The target is a bacterial protein of the antibiotic biosynthesis monooxygenase family; the sequence shown may be a single domain of it.

Target: MSYGLQVTLEAKDGRQEDLAQFLRDSLTPVLGEPGTTTWYSYRITDSLFGIYDTFPDEAARDAHLSGEVATALQGAAGEFLAGPPTVRKVDIIAAKAAG

The binding site combines helical residues (Leu65 to Glu79), a strand (Thr86 to Lys89) and loops (Lys12, Arg15 and Leu81 to Pro85). It offers nonpolar surface at Ala70, Leu73, Ala77, Leu81, Pro84, Pro85 and Val87, alongside charged side chains such as Lys12, Glu79 and Lys89.

The binder is an antibody Fv, a heavy and a light variable domain, numbered sequentially along each chain.

Starting design, heavy then light: VH: QVQLQESGPGLVKPSETLSLTCTVSGGSISDRNYEWGWIRQPPGKGLEWIGSISASGSTDYNPSLKSRVTISVDTSKNQFSLKMNSMTAADTAVYYCARIVFVWSGTETYTLTAFIAYWGQGTLVTVSS VL: QSALTQPPSVSGAPGQRVAISCTGSSANIGTLVAVHWYQQLPRTAPKLLIYGTSKRASGVPDRFSGSQSGTSASLVITGLQPEDEADYFCQSQESNSFVLVFGTGTKVTVL

Folding the sequences together gives this model.
Amino acid sequence: MSYGLQVTLEAKDGRQEDLAQFLRDSLTPVLGEPGTTTWYSYRITDSLFGIYDTFPDEAARDAHLSGEVATALQGAAGEFLAGPPTVRKVDIIAAKAAG
Amino acid sequence: QVQLQESGPGLVKPSETLSLTCTVSGGSISDRNYEWGWIRQPPGKGLEWIGSISASGSTDYNPSLKSRVTISVDTSKNQFSLKMNSMTAADTAVYYCARIVFVWSGTETYTLTAFIAYWGQGTLVTVSS
Amino acid sequence: QSALTQPPSVSGAPGQRVAISCTGSSANIGTLVAVHWYQQLPRTAPKLLIYGTSKRASGVPDRFSGSQSGTSASLVITGLQPEDEADYFCQSQESNSFVLVFGTGTKVTVL
Repeated sequence: MSYGLQVTLEAKDGRQEDLAQFLRDSLTPVLGEPGTTTWYSYRITDSLFGIYDTFPDEAARDAHLSGEVATALQGAAGEFLAGPPTVRKVDIIAAKAAG
Repeated sequence: QVQLQESGPGLVKPSETLSLTCTVSGGSISDRNYEWGWIRQPPGKGLEWIGSISASGSTDYNPSLKSRVTISVDTSKNQFSLKMNSMTAADTAVYYCARIVFVWSGTETYTLTAFIAYWGQGTLVTVSS
Repeated sequence: QSALTQPPSVSGAPGQRVAISCTGSSANIGTLVAVHWYQQLPRTAPKLLIYGTSKRASGVPDRFSGSQSGTSASLVITGLQPEDEADYFCQSQESNSFVLVFGTGTKVTVL
């Protein structure tokens, strides 16, 4: 059973593209995390964004939660975010991957 | 050790603008791990958050005060400032500057929460004719 | 929402246990928002005591502890000492913003 994280982020007015760029830049450290199986960052509305990622076990998920992206977001929160992000742990019930 | 020191007038006339400055020593206002804030306390009463600013100038304000408050940062002087327009007797308070920290908190659901790691000494501002 | 609700005062003899409640709504205190605590000694600025609901700030004795359940948080002082006589404020924030909200304050008296 794969383990996941669901993240919701809201950008401050006038900071929407700064948050989008932060999410693009976050891919680099994520690519260096062997325990992060999949990682998607996405835009829902102009100001509302999300991250969805998966892990093979809880230890890998815990390592990501204390990793470089979480630390960077902690420092960037007051810059780009309208309020606190929400990070929820999920148990993946079913999944389909292409190919 | 970081220290925060408020400076500015102790007496302001009604309808005038309060201007306070906080000087940071023992640390850098440009450190992206921190934000900088103002809190006030009327004599014998509780605490009210006024607003916060990042090193790059991004602000958050108390909605009840937002229309008359401006917070600014001067990284070259390691200072941040508060301006509050249209002062009244109800604005008489001790004004504190503060260093604010975000931290991850939670177990199954995590979020960022903000707290005041360091407080200035406070400066009393009296609004009187 | 102007403030989190705290009792105006609590008291105890030296060595005893006192508890201070901090009550809000799900928007102020809930599963997503932690509570922080400050100690304000007479005629001084507040000082951070507890952050992230239960973590002690540097130099804070282990007789101070914090917890949270539902829309309520608690600060507990065990082994009460004369120097603990102070005002104590809780602080949280709105769940959808970085608007900080303080509690009404509790005076702790050591008998």

Every structure and every binding outcome described here was computed, not measured in an experiment.

In the starting model, heavy-chain loop CDR-H2 faced Lys12 and Glu79. Heavy Trp104, in CDR-H3, packed among Ala70, Leu73, Gln74, Pro85 and Val87, while light Phe98, in CDR-L3, covered Ala77, Leu81, Gly83 and Pro84. This design was the first parent.

## Variant 1: light chain 97

The mutation was light serine 97 to glycine, in CDR-L3. It was predicted to be harmless, with binding about equal to the parent's, and the parent was kept. Ser97 had only grazed the target's Ala82, Gly83 and Pro84, and Gly97 did the same. The serine side chain probably contributed little here.

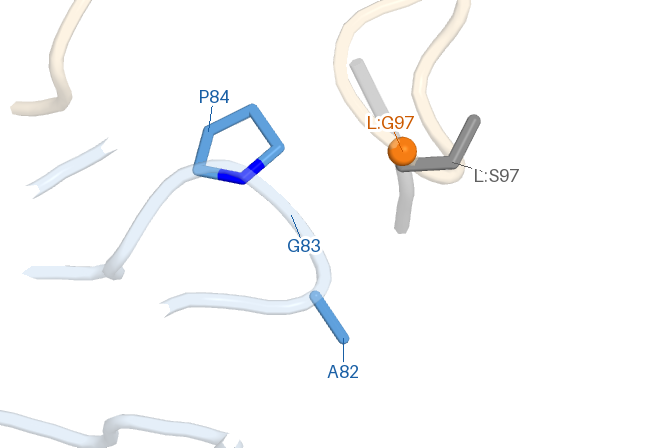
Light serine 97 to glycine near target Ala82, Gly83 and Pro84, with the old side chain in gray, the new one in orange and the target in blue. These views use one predicted model apiece and draw its polar contacts as dashes; some don't hold up in repeat predictions, and the text doesn't count them.

## Variant 2: light chain 32

Light leucine 32, in CDR-L1, was changed to isoleucine. The predicted binding was essentially unchanged, so the parent stayed in place. Neither side chain held a steady contact with the target, which fits a neutral result for a swap between two nonpolar residues of equal size. A backbone hydrogen bond between heavy Tyr110 and target Val87 disappeared from the model without a visible penalty.

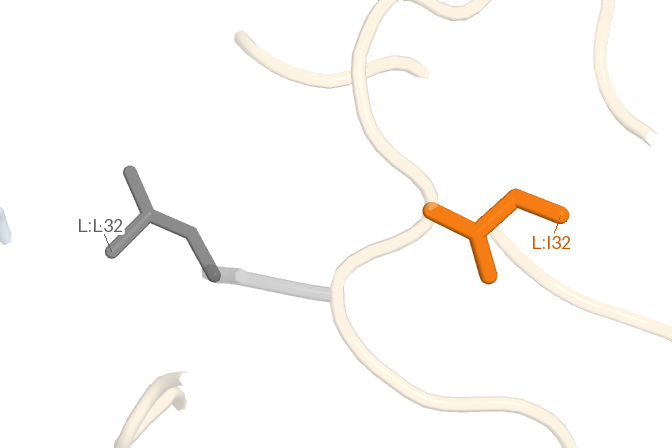
Light leucine 32 to isoleucine, with the old binder laid onto the new pose and no target residue close enough to be drawn.

## Variant 3: heavy chain 54 with light chain 95 and 98

Three mutations were made together: heavy serine 54 to asparagine, light serine 95 to glutamate and light phenylalanine 98 to glycine. The variant was expected to be a far weaker binder, and the parent was retained. In the parent, Ser54 packed against Glu79, Ser95 lightly touched Pro84, and Phe98 covered Ala77, Leu81, Gly83 and Pro84. The variant's pose was too uncertain for its new contacts to be read. Losing the aromatic ring at 98 may have contributed, but the three effects cannot be separated.

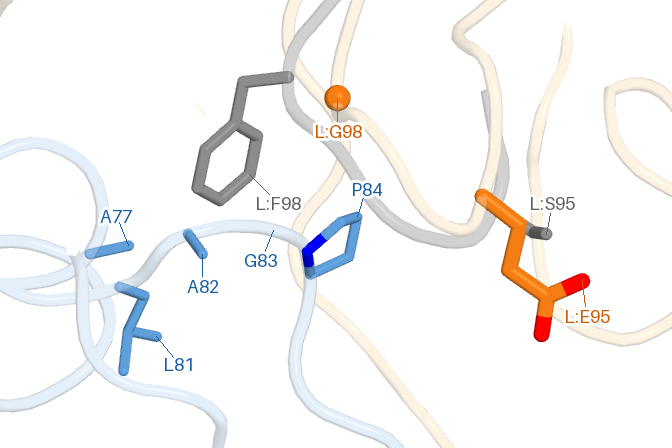
Light phenylalanine 98 to glycine and serine 95 to glutamate, laid onto the earlier design's pose beside target Ala77, Leu81, Ala82, Gly83 and Pro84.

## Variant 4: heavy chain 32

Heavy arginine 32, in CDR-H1, became serine. This was predicted to be harmless, leaving binding about level, and the parent did not change. Arg32 had made only slight contact with target Gly75, as did Ser32. Despite its length and charge, the arginine had no strong partner to lose.

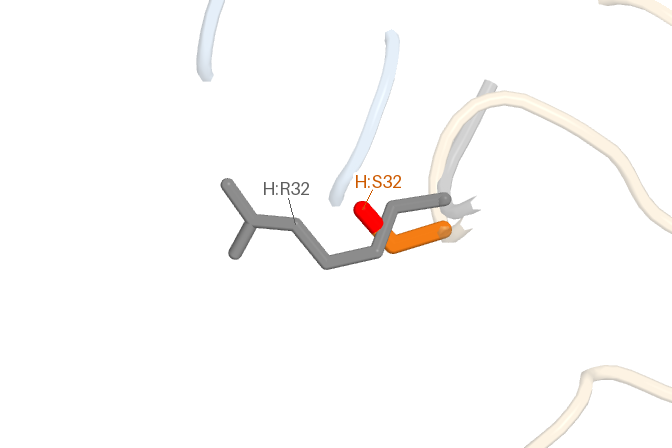
Heavy arginine 32 to serine, with no target residue close enough to be drawn.

## Variant 5: heavy chain 102

In CDR-H3, heavy phenylalanine 102 was replaced by histidine. The mutation was predicted to strengthen binding, and this variant became the new parent. Phe102 had packed on Gln74 and Ala77; His102 packed on Ala77 alone. The contact list therefore grew shorter while the prediction improved, and the contacts do not explain why.

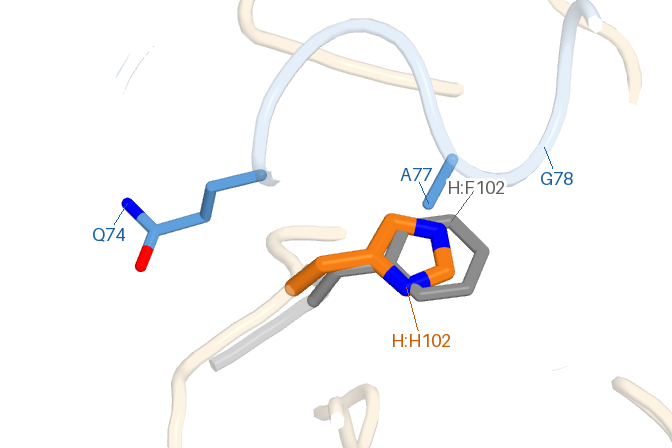
Heavy phenylalanine 102 to histidine near target Gln74, Ala77 and Gly78.

## Variant 6: light chain 98

Light phenylalanine 98 was changed to tryptophan, this time alone. It was predicted to be helpful, and the variant carrying both His102 and Trp98 became the parent. Phe98 had packed on Ala77, Leu81, Ala82, Gly83 and Pro84. Trp98 packed on Ala77, Gly78, Gly83 and Pro84, and its side chain formed a hydrogen bond to the backbone of Leu81. A likely reason is that tryptophan adds a polar group to a large aromatic surface. The gain came even though His102 lost its packing on Ala77 and Tyr110 lost a hydrogen bond to Lys89.

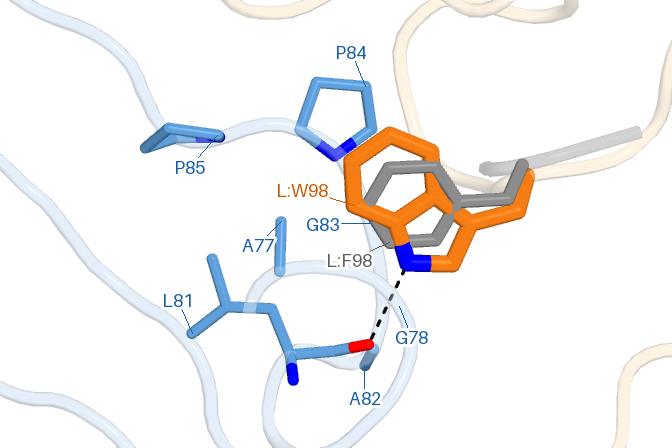
Light phenylalanine 98 to tryptophan near target Ala77, Gly78, Leu81, Ala82, Gly83, Pro84 and Pro85.

## Variant 7: heavy chain 54

Heavy serine 54 to asparagine, in CDR-H2, was now tested by itself. It was predicted to weaken binding, and the parent was kept. Ser54 had packed on Glu79, whereas Asn54 made only slight contact with Gly78 and Glu79. Nearby Ser56 also lost its hydrogen bond to Glu79. The bulkier asparagine probably fitted less well at this close approach.

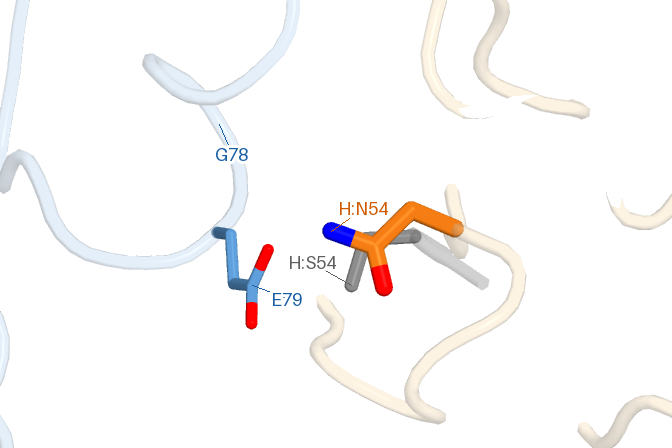
Heavy serine 54 to asparagine near target Gly78 and Glu79.

## Variant 8: heavy chain 32, 58 and 111

This variant joined three heavy-chain mutations: arginine 32 to lysine, serine 58 to glycine and threonine 111 to tyrosine. It was expected to be a weaker binder than the parent, which remained. Ser58 had formed hydrogen bonds to Lys12 and to the backbone of Glu79; Gly58, without a side chain, merely brushed Lys12, Gly78 and Glu79. Thr111 had bonded through its side chain to the backbone of Pro85, but Tyr111 held no steady contact. Residue 32 grazed Gly75 before and after. New contacts from His102, Trp104 and Trp98 did not rescue the prediction. Lost polar contacts are a plausible cause, though shares cannot be assigned.

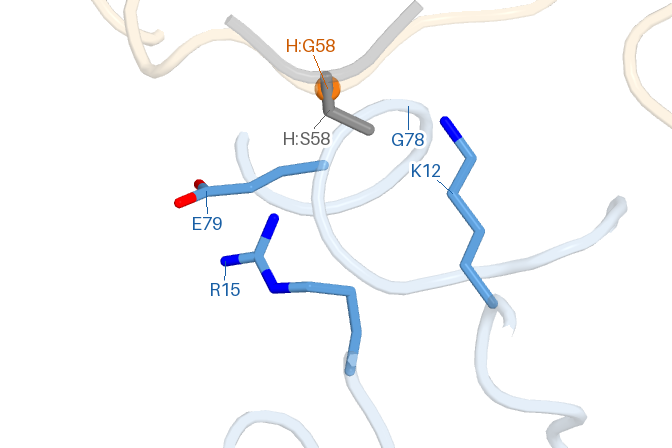
Heavy serine 58 to glycine near target Lys12, Arg15, Gly78 and Glu79.

## Variant 9: heavy chain 102 and 111 with light chain 98

Heavy histidine 102 to glutamate, heavy threonine 111 to isoleucine and light tryptophan 98 to leucine were combined. Binding was predicted to be weakened severely, so the parent stood. It had His102 lightly touching Gln74, Thr111 bonded to the Pro85 backbone, and Trp98 packed across Ala77, Gly78, Gly83 and Pro84 with a hydrogen bond to the Leu81 backbone. No trustworthy arrangement emerged for the variant. Isoleucine and leucine cannot make the side-chain hydrogen bonds they replaced, which may be part of the reason.

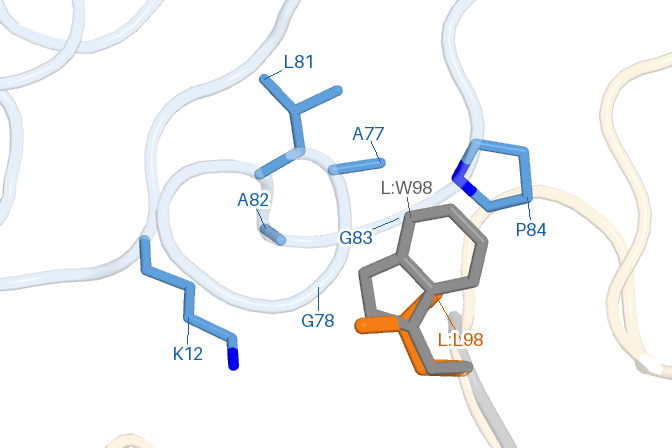
Light tryptophan 98 to leucine, laid onto the earlier design's pose near target Lys12, Ala77, Gly78, Leu81, Ala82, Gly83 and Pro84.

## Variant 10: heavy chain 108

Heavy glutamate 108 was shortened to aspartate in CDR-H3. The mutation was predicted to be harmless, without a clear gain, and the parent was unchanged. Glu108 had lightly touched Val87, Arg88 and Lys89; Asp108 formed a backbone-to-backbone hydrogen bond with Lys89. Both residues are acidic, so the negative charge near Arg88 and Lys89 was preserved.

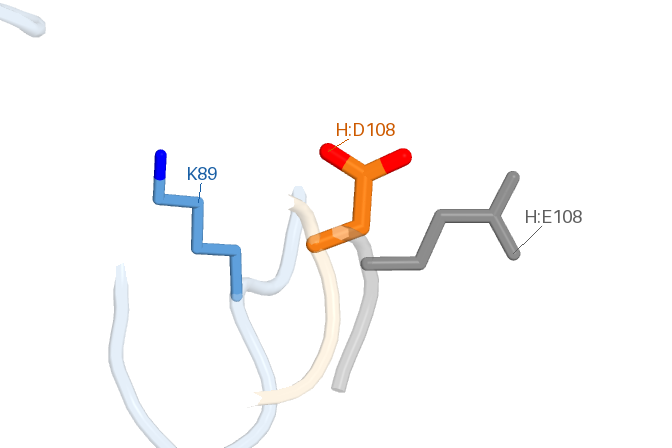
Heavy glutamate 108 to aspartate near target Lys89.

## Variant 11: heavy chain 33

Heavy asparagine 33, in CDR-H1, was changed to lysine. Predicted binding stayed about the same, and so did the parent. Neither residue had a steady target contact, which suits a neutral outcome. Elsewhere, the His102 backbone gained a hydrogen bond to Gln74 and Trp98 packed on Leu81, yet neither addition brought a clear improvement.

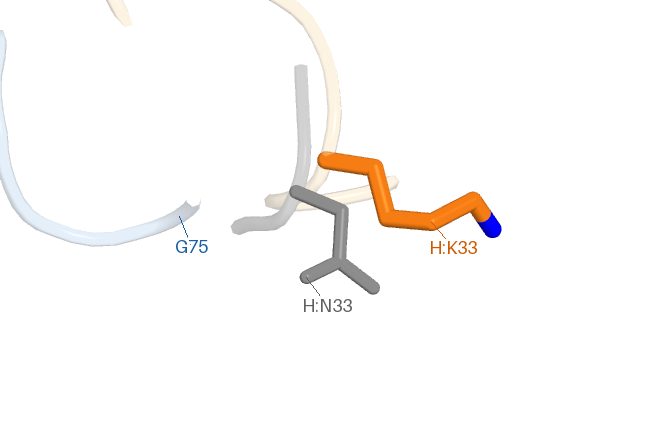
Heavy asparagine 33 to lysine near target Gly75.

## Variant 12: heavy chain 60

Heavy aspartate 60, in CDR-H2, became tyrosine. This was predicted to be harmful, and the parent was retained. Asp60 had formed a salt bridge with Lys12, while Tyr60 only skimmed Lys12 and Gly78. Losing a negative charge opposite a positive one is the likely reason. Extra packing by His102 on Ala77 and by Trp98 on Leu81 did not make up for it.

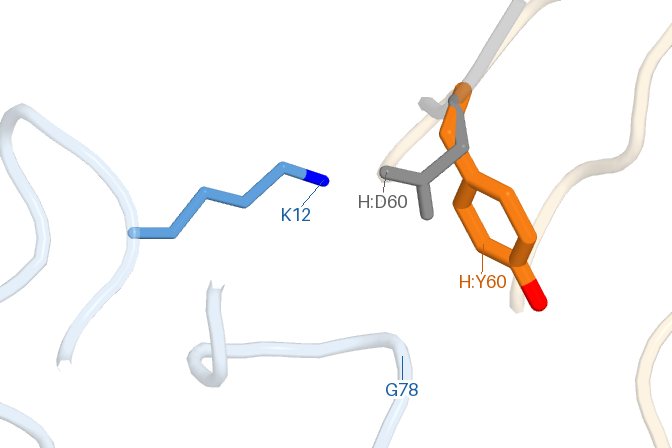
Heavy aspartate 60 to tyrosine near target Lys12 and Gly78.

## Variant 13: heavy chain 35 with light chain 32 and 96

Heavy glutamate 35 to glutamine, light leucine 32 to serine and light asparagine 96 to histidine were made together. The set was predicted to be harmless, and the parent carried on. Residue 35 packed on Gly78 in both forms, residue 32 stayed clear of the target, and residue 96 still only grazed Ala82, Gly83 and Pro84. With local contacts preserved, a level result is unsurprising.

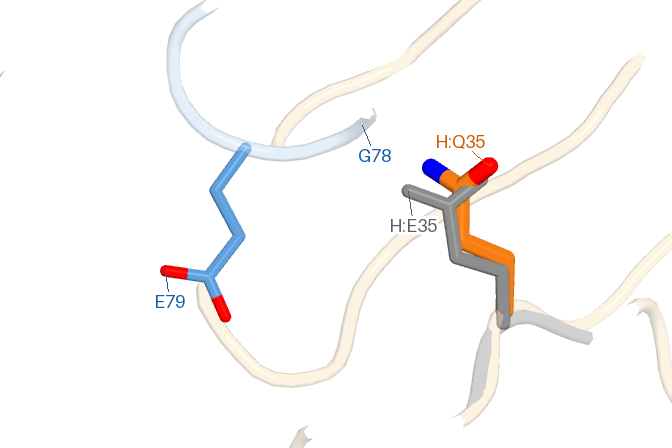
Heavy glutamate 35 to glutamine near target Gly78 and Glu79.

## Variant 14: heavy chain 33, 56 and 112

Three heavy-chain mutations were combined: asparagine 33 to leucine, serine 56 to alanine and leucine 112 to alanine. The variant was expected to be a much weaker binder, and the parent was kept. Leu33 gained slight contact with Thr71 and Gly75. Ala56 lost the serine's hydrogen bond to Glu79, and Ala112 kept packing on Pro85 but lost Gln74. The reduced nonpolar side chain at 112 may have mattered, but the combination does not isolate it.

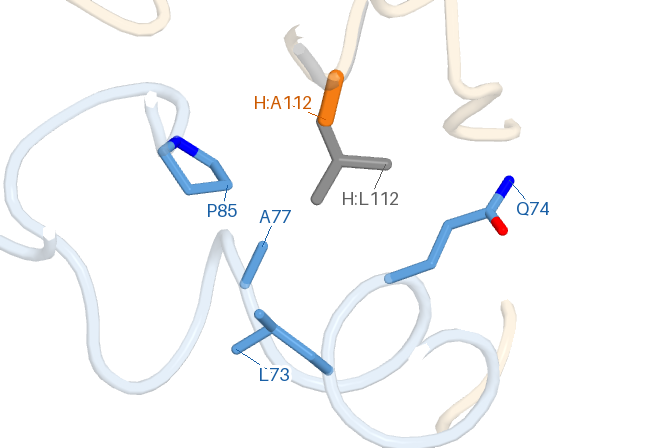
Heavy leucine 112 to alanine near target Leu73, Gln74, Ala77 and Pro85.

## Variant 15: heavy chain 33 and 56 with light chain 97

Heavy asparagine 33 to serine, heavy serine 56 to asparagine and light serine 97 to phenylalanine came next. Together they were predicted to leave binding about unchanged, and the parent held. Asn56 lost the hydrogen bond to Glu79 but still packed on it. Ser33 lightly touched Gly75, and Phe97, despite its size, made no more than the slight contacts of Ser97. Retained packing at 56 may have helped keep the balance.

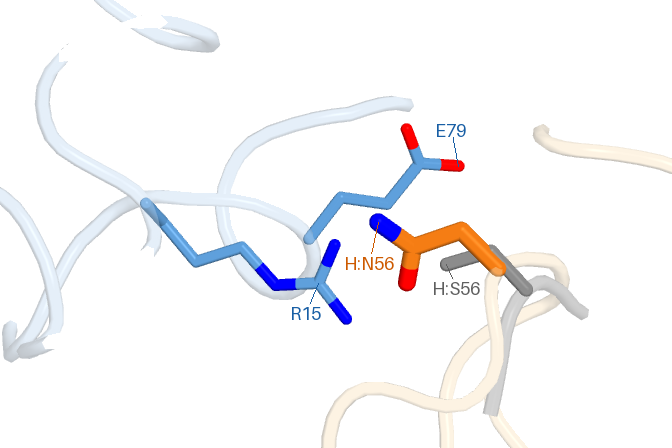
Heavy serine 56 to asparagine near target Arg15 and Glu79.

## Variant 16: heavy chain 108 and 110 with light chain 97

Heavy glutamate 108 to aspartate, heavy tyrosine 110 to leucine and light serine 97 to valine were combined. The variant was predicted to strengthen binding, and it replaced the parent. Asp108 again paired with Lys89 through the backbone. Tyr110 had packed on Leu65 and Val87; Leu110 packed on Val87 and Lys89 and kept the backbone hydrogen bond with Val87. Val97 still made only slight contacts. Because aspartate 108 alone had been neutral, leucine 110 is a reasonable candidate for the gain, but it was never tested alone.

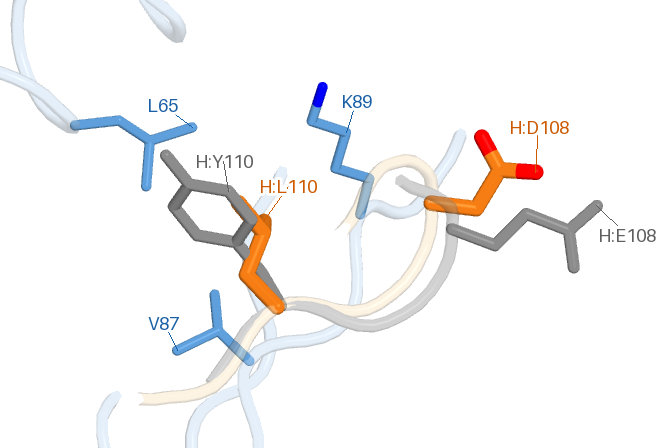
Heavy tyrosine 110 to leucine and glutamate 108 to aspartate near target Leu65, Val87 and Lys89.

## The best design

The last variant was the best overall, and was predicted to be a far stronger binder than the starting design. It carried heavy His102, Asp108 and Leu110, and light Val97 and Trp98.

Final design, heavy then light: VH: QVQLQESGPGLVKPSETLSLTCTVSGGSISDRNYEWGWIRQPPGKGLEWIGSISASGSTDYNPSLKSRVTISVDTSKNQFSLKMNSMTAADTAVYYCARIVHVWSGTDTLTLTAFIAYWGQGTLVTVSS VL: QSALTQPPSVSGAPGQRVAISCTGSSANIGTLVAVHWYQQLPRTAPKLLIYGTSKRASGVPDRFSGSQSGTSASLVITGLQPEDEADYFCQSQESNVWVLVFGTGTKVTVL

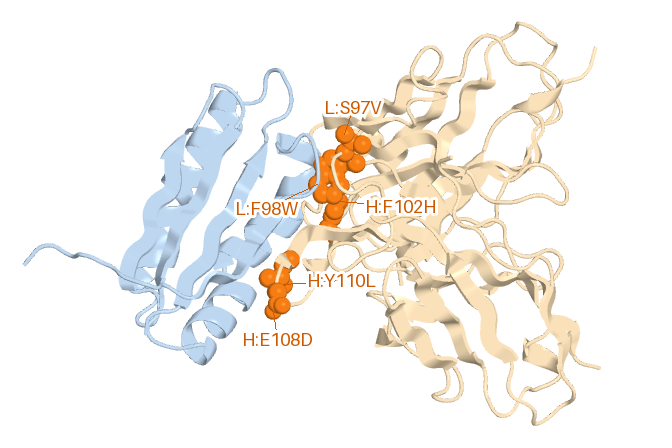
The whole final complex, with the target in pale blue, the binder in pale orange and the side chains that differ from the start as orange spheres.

## What this target wants from a binder

The predictions favored a heavy chain that answers Lys12 with negative charge: aspartate 60 formed a salt bridge there, and tyrosine was harmful. Beside it, small serine 54 suited Glu79 better than asparagine. Serine 58 and threonine 111 supplied side-chain hydrogen bonds, and variants lacking them did worse, though always alongside other mutations. The bond from serine 56 seemed less essential, since asparagine was tolerated in a neutral combination.

Over Ala77, Leu81 and Pro84, the light chain was best served by a broad aromatic residue at 98, with tryptophan preferred to phenylalanine. Glycine and leucine appeared only in combinations that failed badly. Heavy Trp104 spanned the central nonpolar patch throughout and was never tested. Leucine 112 also packed there, and shrinking it is a risk suggested, not proven, by one combination. Histidine was favored over phenylalanine at 102, for reasons the contacts leave open, and leucine at 110 was promising beside Val87.

Light 32 and 97 tolerated every change tried, and heavy 32 and 33 tolerated some, so they offer room for other design needs. The changes to avoid are those that remove charge facing Lys12, crowd Glu79 or strip the aromatic cover from Ala77 and Pro84. Counting contacts is not enough: several variants gained some without any predicted benefit.